Q: The target is an LTXXQ motif family protein from Prevotellaceae.

Target sequence: MMKKFVMMSLLLMLTITMAAQEKFSPEKFEADLKAYISKEAGLTSQEADKVYPVFREMREKQRVVYDKIRKMGMSKPVGDAACKKAIIEYDKLNLELRQLDVTYHKKMIQVVSAAKVYEIIKAENNFHREMMKGWQRGWQRGAPRGGWQNGWQNGWQKGK

Starting binder: SVEFVESIKQFLEYFGPYIFGEEGKKSFALAEKIKNNNSEGDPELIEKLFRAIDQLFKEFDKQQ

Here is the predicted structure of the unmutated complex.
Amino acid sequence: MMKKFVMMSLLLMLTITMAAQEKFSPEKFEADLKAYISKEAGLTSQEADKVYPVFREMREKQRVVYDKIRKMGMSKPVGDAACKKAIIEYDKLNLELRQLDVTYHKKMIQVVSAAKVYEIIKAENNFHREMMKGWQRGWQRGAPRGGWQNGWQNGWQKGK
Amino acid sequence: SVEFVESIKQFLEYFGPYIFGEEGKKSFALAEKIKNNNSEGDPELIEKLFRAIDQLFKEFDKQQ
């Protein structure tokens, strides 16, 4: 009797652990991205340690700019003058994104070869596409259609 | 849960440049609304968020 309750408790903890593994983690994302671009661009560990902080800083700054663009799209400007102001700001923010590309790609080329930076850029696009596919598959497997309640129902059936 | 909604919000932030169109904007707006209003226990809002995320992934498939 007691061994059965202990085994049920362990199974419940494993189920909770599996659900937590489907949670997005910025730390895991950065580690996986670093490993992926290092493999695809043929970086030594020393090269990866030098270039990745520069690459991450670029992405961090670009996320701030994307956040501003996203927030602009959450409300619709009313009137011609407000629309003009919004267009100017939108174009300014998009130019900032491209300037960050220029600035940081130049810095990356200073610490690894341009050929490797070219491969890093390609690898990042591939990484994001593959990670989206992975999250899509996990979402379709985990999220109940038309309901929320207690997360993905197949996972919760093992805990009941 | 609060942690689960925050995780969805962080996912949307990291993939924002690659999430296309209105369904991405809707998903983010819903996640922010739920978090800001402490509405993680509201089943209608959570269901709307899940449906928006479903549509976001359908739009992603179309661009493959």

A: Nothing here has been measured: all structures and effects on binding are model predictions.

Q: In the first trial the binder gets S7->N. This helix 1 serine rests against the target's K23 and hydrogen bonds to its F24 backbone. Is it worth it?

A: Probably not; binding is predicted to fall sharply, with no reliable placement on the target. Asparagine may be too long to make the same close backbone bond.

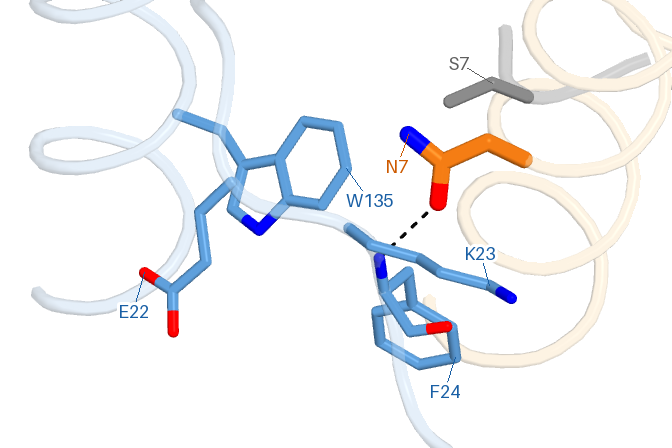
S7->N near the target's K23 and F24, with the old side chain gray, the new one orange and target residues blue. The close-ups each come from a single predicted structure, whose polar contacts are dashed; the text goes by what most predictions agree on, which may be fewer bonds.

Q: Next come Q10->K, F11->Y and D54->M. In helix 1, Q10 touches the target's F24 and P26, and F11 its F24, M132 and W135. In helix 3, D54 hydrogen bonds to its W139. Does this weaken or strengthen the association?

A: It weakens it greatly in the prediction, leaving no convincing complex. A hydroxyl may suit F11's oily surroundings poorly, but the mutations cannot be judged separately.

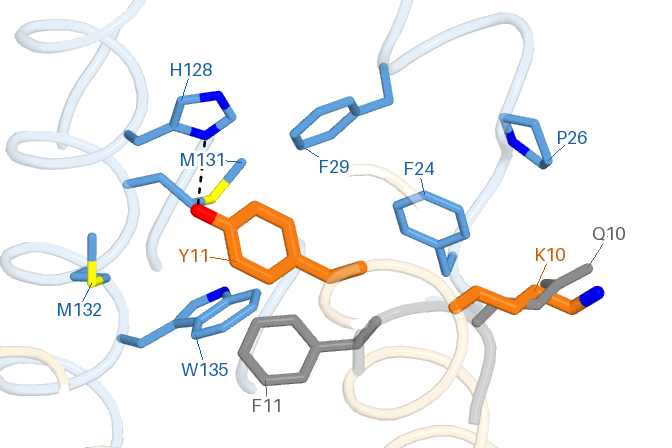
F11->Y and Q10->K near the target's F24, P26, M132 and W135.

Q: Now F11->Y comes with F4->H and Y18->W. F4, in helix 1, lies against the target's W148, and the loop residue Y18 against its H128. How does this variant compare?

A: It is predicted to bind far more weakly than the starting design, again without a dependable pose. Recurring in both variants makes F11->Y a suspect, though it is never tested alone.

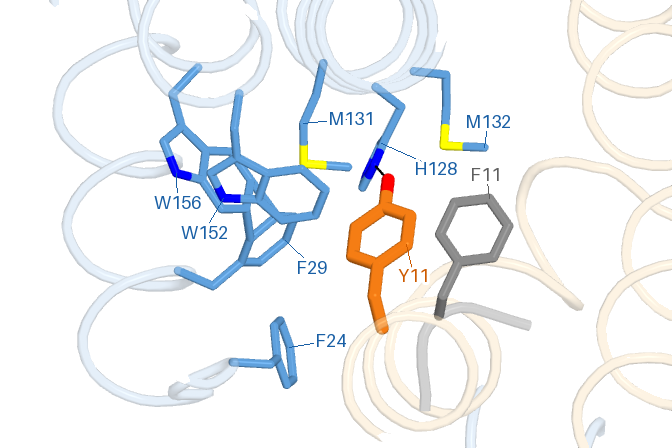
F11->Y near the target's F24, M131 and M132.

Q: Take E3->Q, F15->N and F20->M. E3, in helix 1, touches the target's K23. In the loop, F15 nestles among the target's F24, F29, H128, M131, M132 and W135, while F20 has no lasting contact. What happens to affinity?

A: Predicted affinity rises, and this becomes the working design. Q3 lets go of the target, N15 hydrogen bonds to its H128, and M20 settles on its Y66, I69 and R70. The binder's F11 also reaches the target's M131. A directed bond and a flexible hydrophobic chain may outweigh the lost ring, but no single mutation can claim the gain.

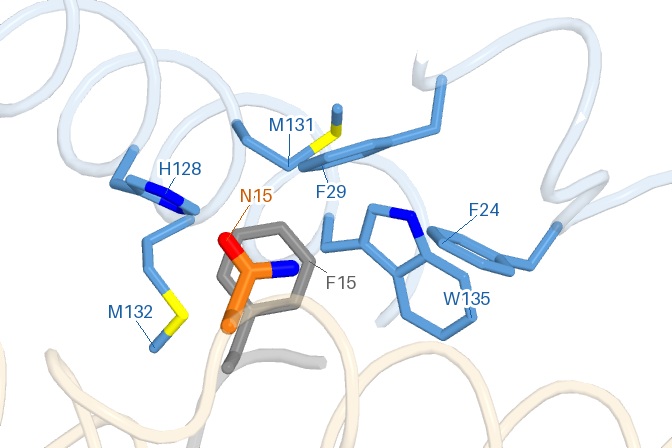
F15->N among the target's F24, F29, H128 and M132.

Q: What about G16->D and F50->Y? The loop's G16 only grazes the target's R70, and F50, in helix 3, now lies against its W139, W148 and W152. Do they favour binding?

A: They do, by prediction, and both are carried forward. D16 leans on the target's Y66 and forms a salt bridge with its R70, while Y50 contacts its W139 and P144. Placing an acid beside arginine plausibly helps, though the tyrosine may contribute too.

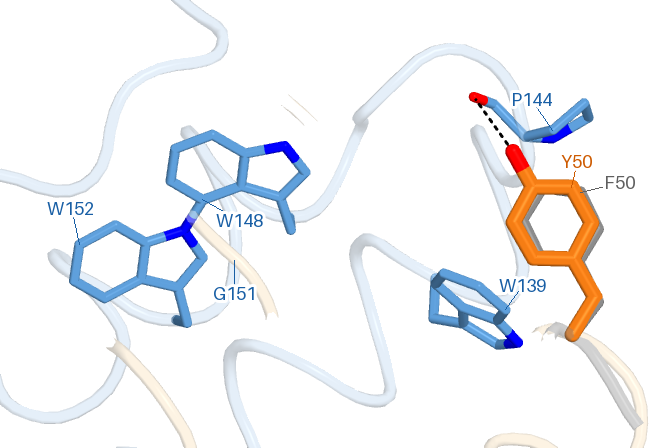
F50->Y near the target's W139, P144, W148 and W152.

Q: Consider F11->E, F28->R and E32->D. F11 sits against the target's F24, M131, M132, W135 and W152. In helix 2, F28 covers the target's R70 and M74, and E32 brushes that methionine. Are they worthwhile?

A: Probably not; a steep drop in binding is predicted, and no trustworthy pose emerges. Burying an acid among hydrophobic residues and facing arginine with arginine could each be costly.

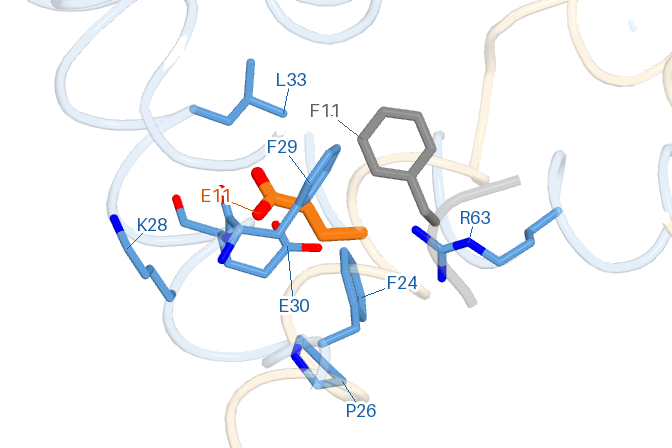
F11->E, with the variant laid onto the earlier design's pose, near the target's F24, F29 and R63.

Q: Suppose F11->Q is paired with F57->M, whose helix 3 ring contacts the target's M132, W135, Q136 and W139. Is the association stronger or weaker?

A: It is modelled as much weaker. Q11 keeps only the target's F24 and W135. M57 gains a backbone hydrogen bond to the target's Q136 but loses its M132. With both rings gone, the hydrophobic surface around that methionine is probably poorly covered.

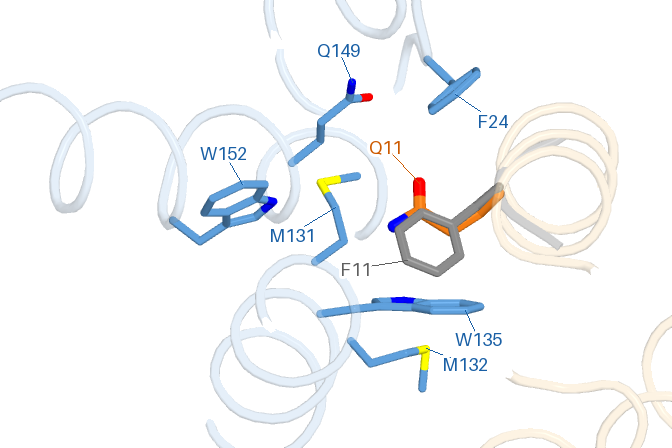
F11->Q near the target's F24, M131, M132 and W135.

Q: The next trial has D16->N and D54->P. D16 touches the target's Y66 and pairs with its R70; D54 hydrogen bonds to its W139. How does this compare with the working design?

A: It is expected to bind far less tightly. N16 and P54 still touch the target's Y66 and W139 respectively, but the salt bridge and hydrogen bond disappear. Lost charge could be responsible, as could proline distorting helix 3.

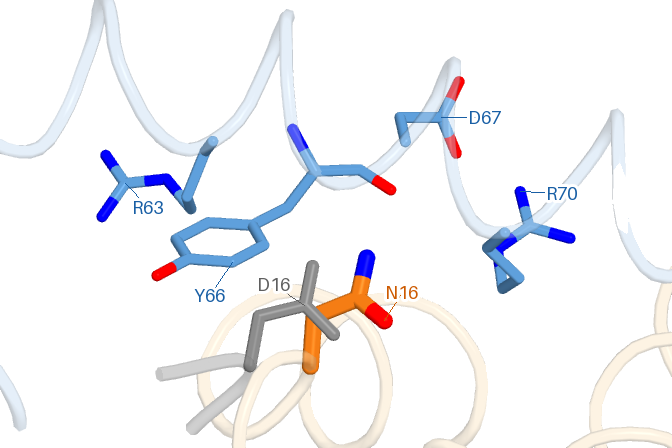
D16->N near the target's Y66 and R70.

Q: L12, in helix 1, rests on the target's W135. Tell me what L12->K does to affinity.

A: It lowers predicted affinity drastically, and the binder finds no settled position. Leucine presumably shields the tryptophan, whereas a charged lysine tip prefers water.

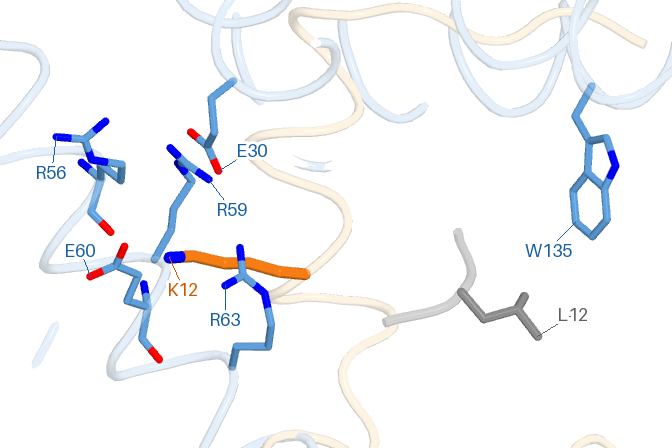
L12->K, with the variant laid onto the earlier design's pose, near the target's R59, R63 and W135.

Q: Y14, also in helix 1, contacts the target's F24, P26, F29 and R63. Does Y14->K favour binding or disfavour it?

A: It strongly disfavours it in the prediction, which yields no credible arrangement. Lysine likely cannot replace a broad ring against the target's proline and phenylalanines, and it brings positive charge toward the arginine.

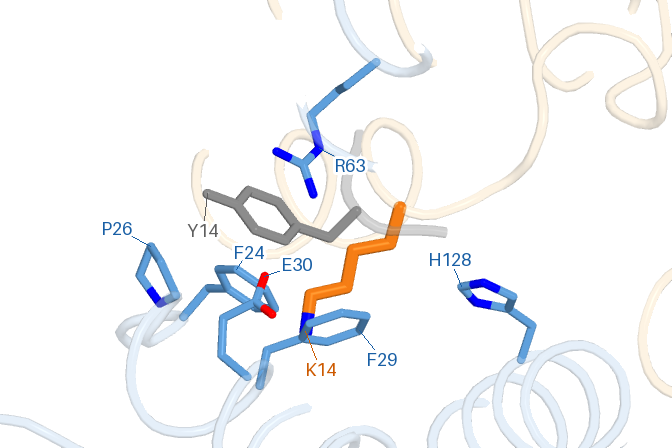
Y14->K, with the variant laid onto the earlier design's pose, near the target's F24, P26, F29 and R63.

Q: Would Y14->R pay off together with P17->E? That loop proline touches the target's Y66.

A: Probably not; binding is predicted to fall a long way. E17 hydrogen bonds to the target's Y66, but R14 loses its P26 and sits close to its like-charged R63. This fits the lysine result, although removing proline may also loosen the loop.

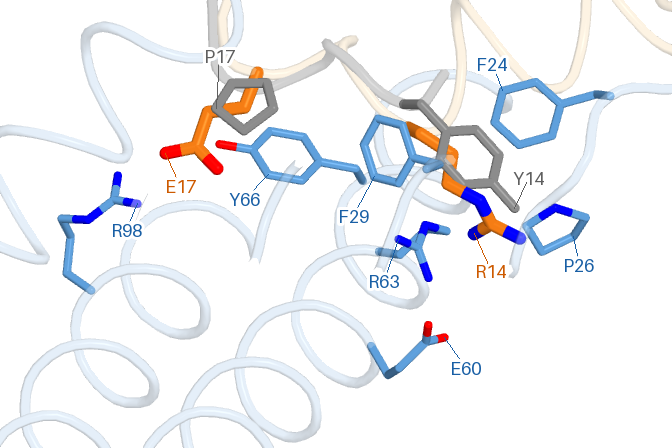
Y14->R and P17->E near the target's F24, F29, R63 and Y66.

Q: In helix 2, K25 has no persistent target contact, and F28 lies on the target's R70 and M74. Do K25->I and F28->Y weaken or strengthen the association?

A: They are predicted to strengthen it, and both join the working design. I25 fits against the target's R70, G73 and M74, Y28 keeps the old ring's contacts, and the binder's E32 forms a salt bridge with the target's K71. Extra hydrophobic coverage is a reasonable explanation, though neither mutation is isolated.

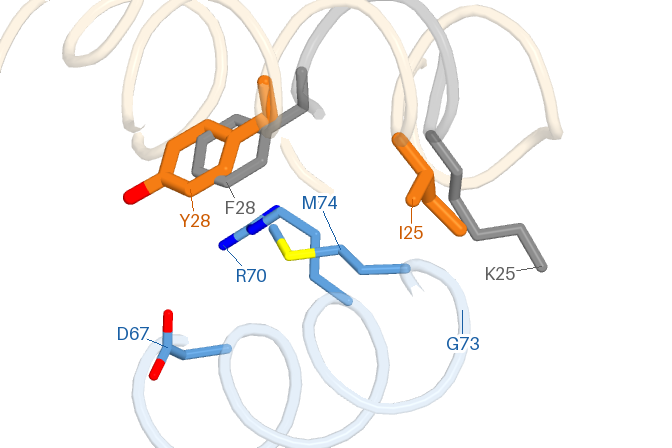
F28->Y and K25->I near the target's R70, G73 and M74.

Q: In helix 3, D54 hydrogen bonds to the target's W139, and F60 spans its R129, M132 and K133. How does a variant with D54->E and F60->L compare?

A: It is predicted to bind more weakly than the working design. E54 touches the target's W139 without the hydrogen bond, and L60 retains only its M132. The longer acid may be misaligned, and leucine may be too small to span the patch.

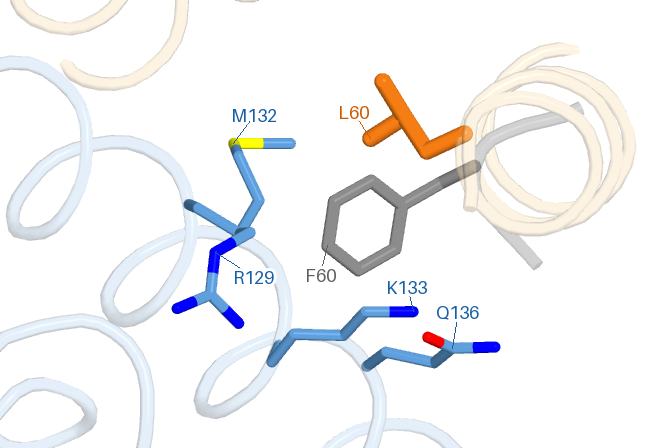
F60->L near the target's R129, M132 and K133.

Q: The loop's I19 lies against the target's M132. What does I19->S do to affinity?

A: It raises predicted affinity, so the working design takes it on. S19 hydrogen bonds to the target's R70, while the binder's D16 switches its salt bridge to the target's R59. The binder's N15 adds a bond to the target's H128 backbone. A small polar residue seems to let the loop settle into a better bonding network.

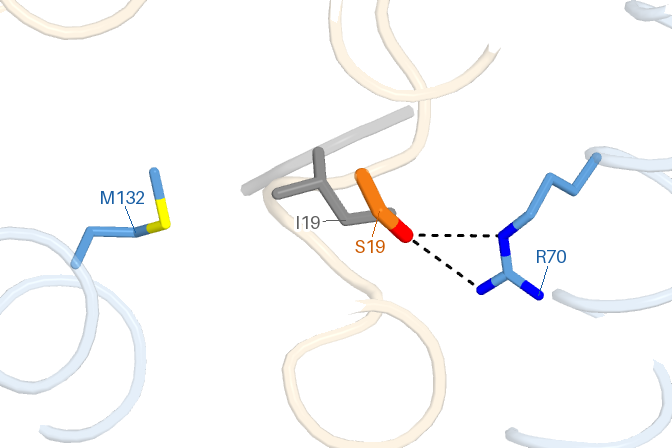
I19->S with the target's R70 and M132.

Q: Now try N15->H, Y28->Q and E47->H. N15 bonds to the side chain and backbone of the target's H128, Y28 covers its R70 and M74, and E47, in helix 3, touches its W152. Is binding favoured?

A: It is heavily disfavoured in the prediction. H15 reaches the target's F29, F127 and M131 and still bonds to its H128, but no longer through the backbone. Q28 keeps only the target's M74, and H47 makes no stable contact. Any of these losses could matter.

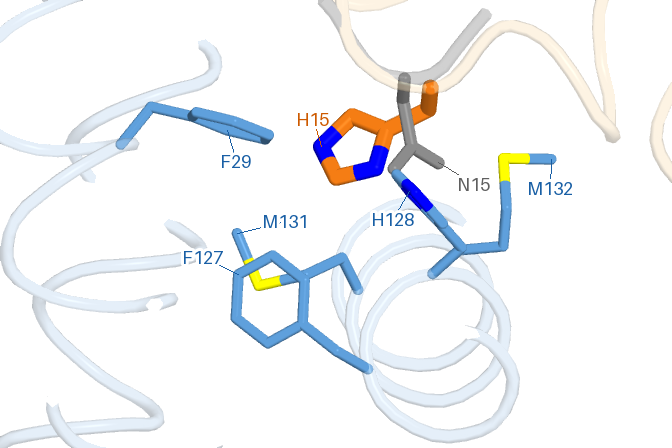
N15->H near the target's F29, F127, H128 and M131.

Q: At the binder's C-terminus, Q64 lies against the target's R129 and hydrogen bonds to it. Is Q64->W worth making?

A: Probably not; a large loss of binding is predicted. W64 makes just a backbone hydrogen bond to the target's R129. Farther away, the binder's I8 and L12 leave the target's W135, and its N15 loses the backbone bond to the target's H128. The bulky ring may shift the whole binder, but the local contacts do not explain so large an effect.

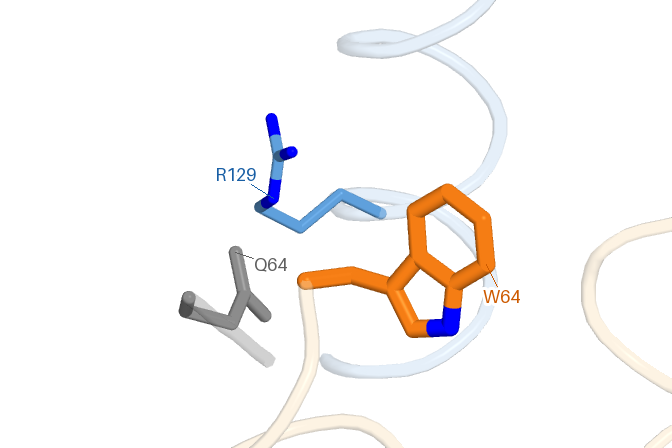
Q64->W beside the target's R129, with the old binder laid onto the new pose.

Q: Which design comes out best overall?

A: The one carrying E3->Q, F15->N, G16->D, I19->S, F20->M, K25->I, F28->Y and F50->Y. It is predicted to bind far better than the start, with a confidently modelled interface.

Final binder: SVQFVESIKQFLEYNDPYSMGEEGIKSYALAEKIKNNNSEGDPELIEKLYRAIDQLFKEFDKQQ

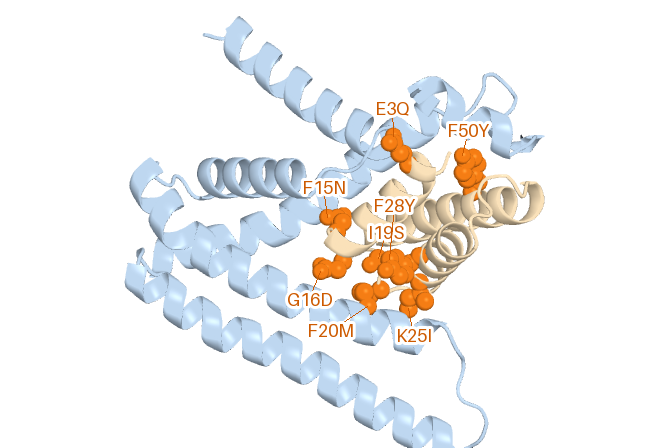
The whole final complex, with the target pale blue, the binder pale orange and side chains that differ from the start as orange spheres.

Q: What does this target want from a binder?

A: The predictions favour hydrophobic coverage of the target's F24, M131, M132, W135 and W139, supplied by the binder's F11, L12 and F57, with Y50 and F60 extending it. They also favour a ring at binder position 14, against the target's P26, F29 and R63. Around the target's R70 and M74, the preferred binder residues are hydrophobic M20 and I25 and aromatic Y28.

Short polar side chains suit the binder's specific bonding sites: S7 for the target's F24 backbone, N15 for its H128, D16 for its R59, S19 for its R70 and D54 for its W139.

Single mutations argue against asparagine at binder position 7, lysine at 12 or 14, and tryptophan at 64. Less directly, since other mutations came along, the predictions discourage polar or charged replacements for the binder's F11, changes to its D54, and giving up the rings at 28, 57 and 60.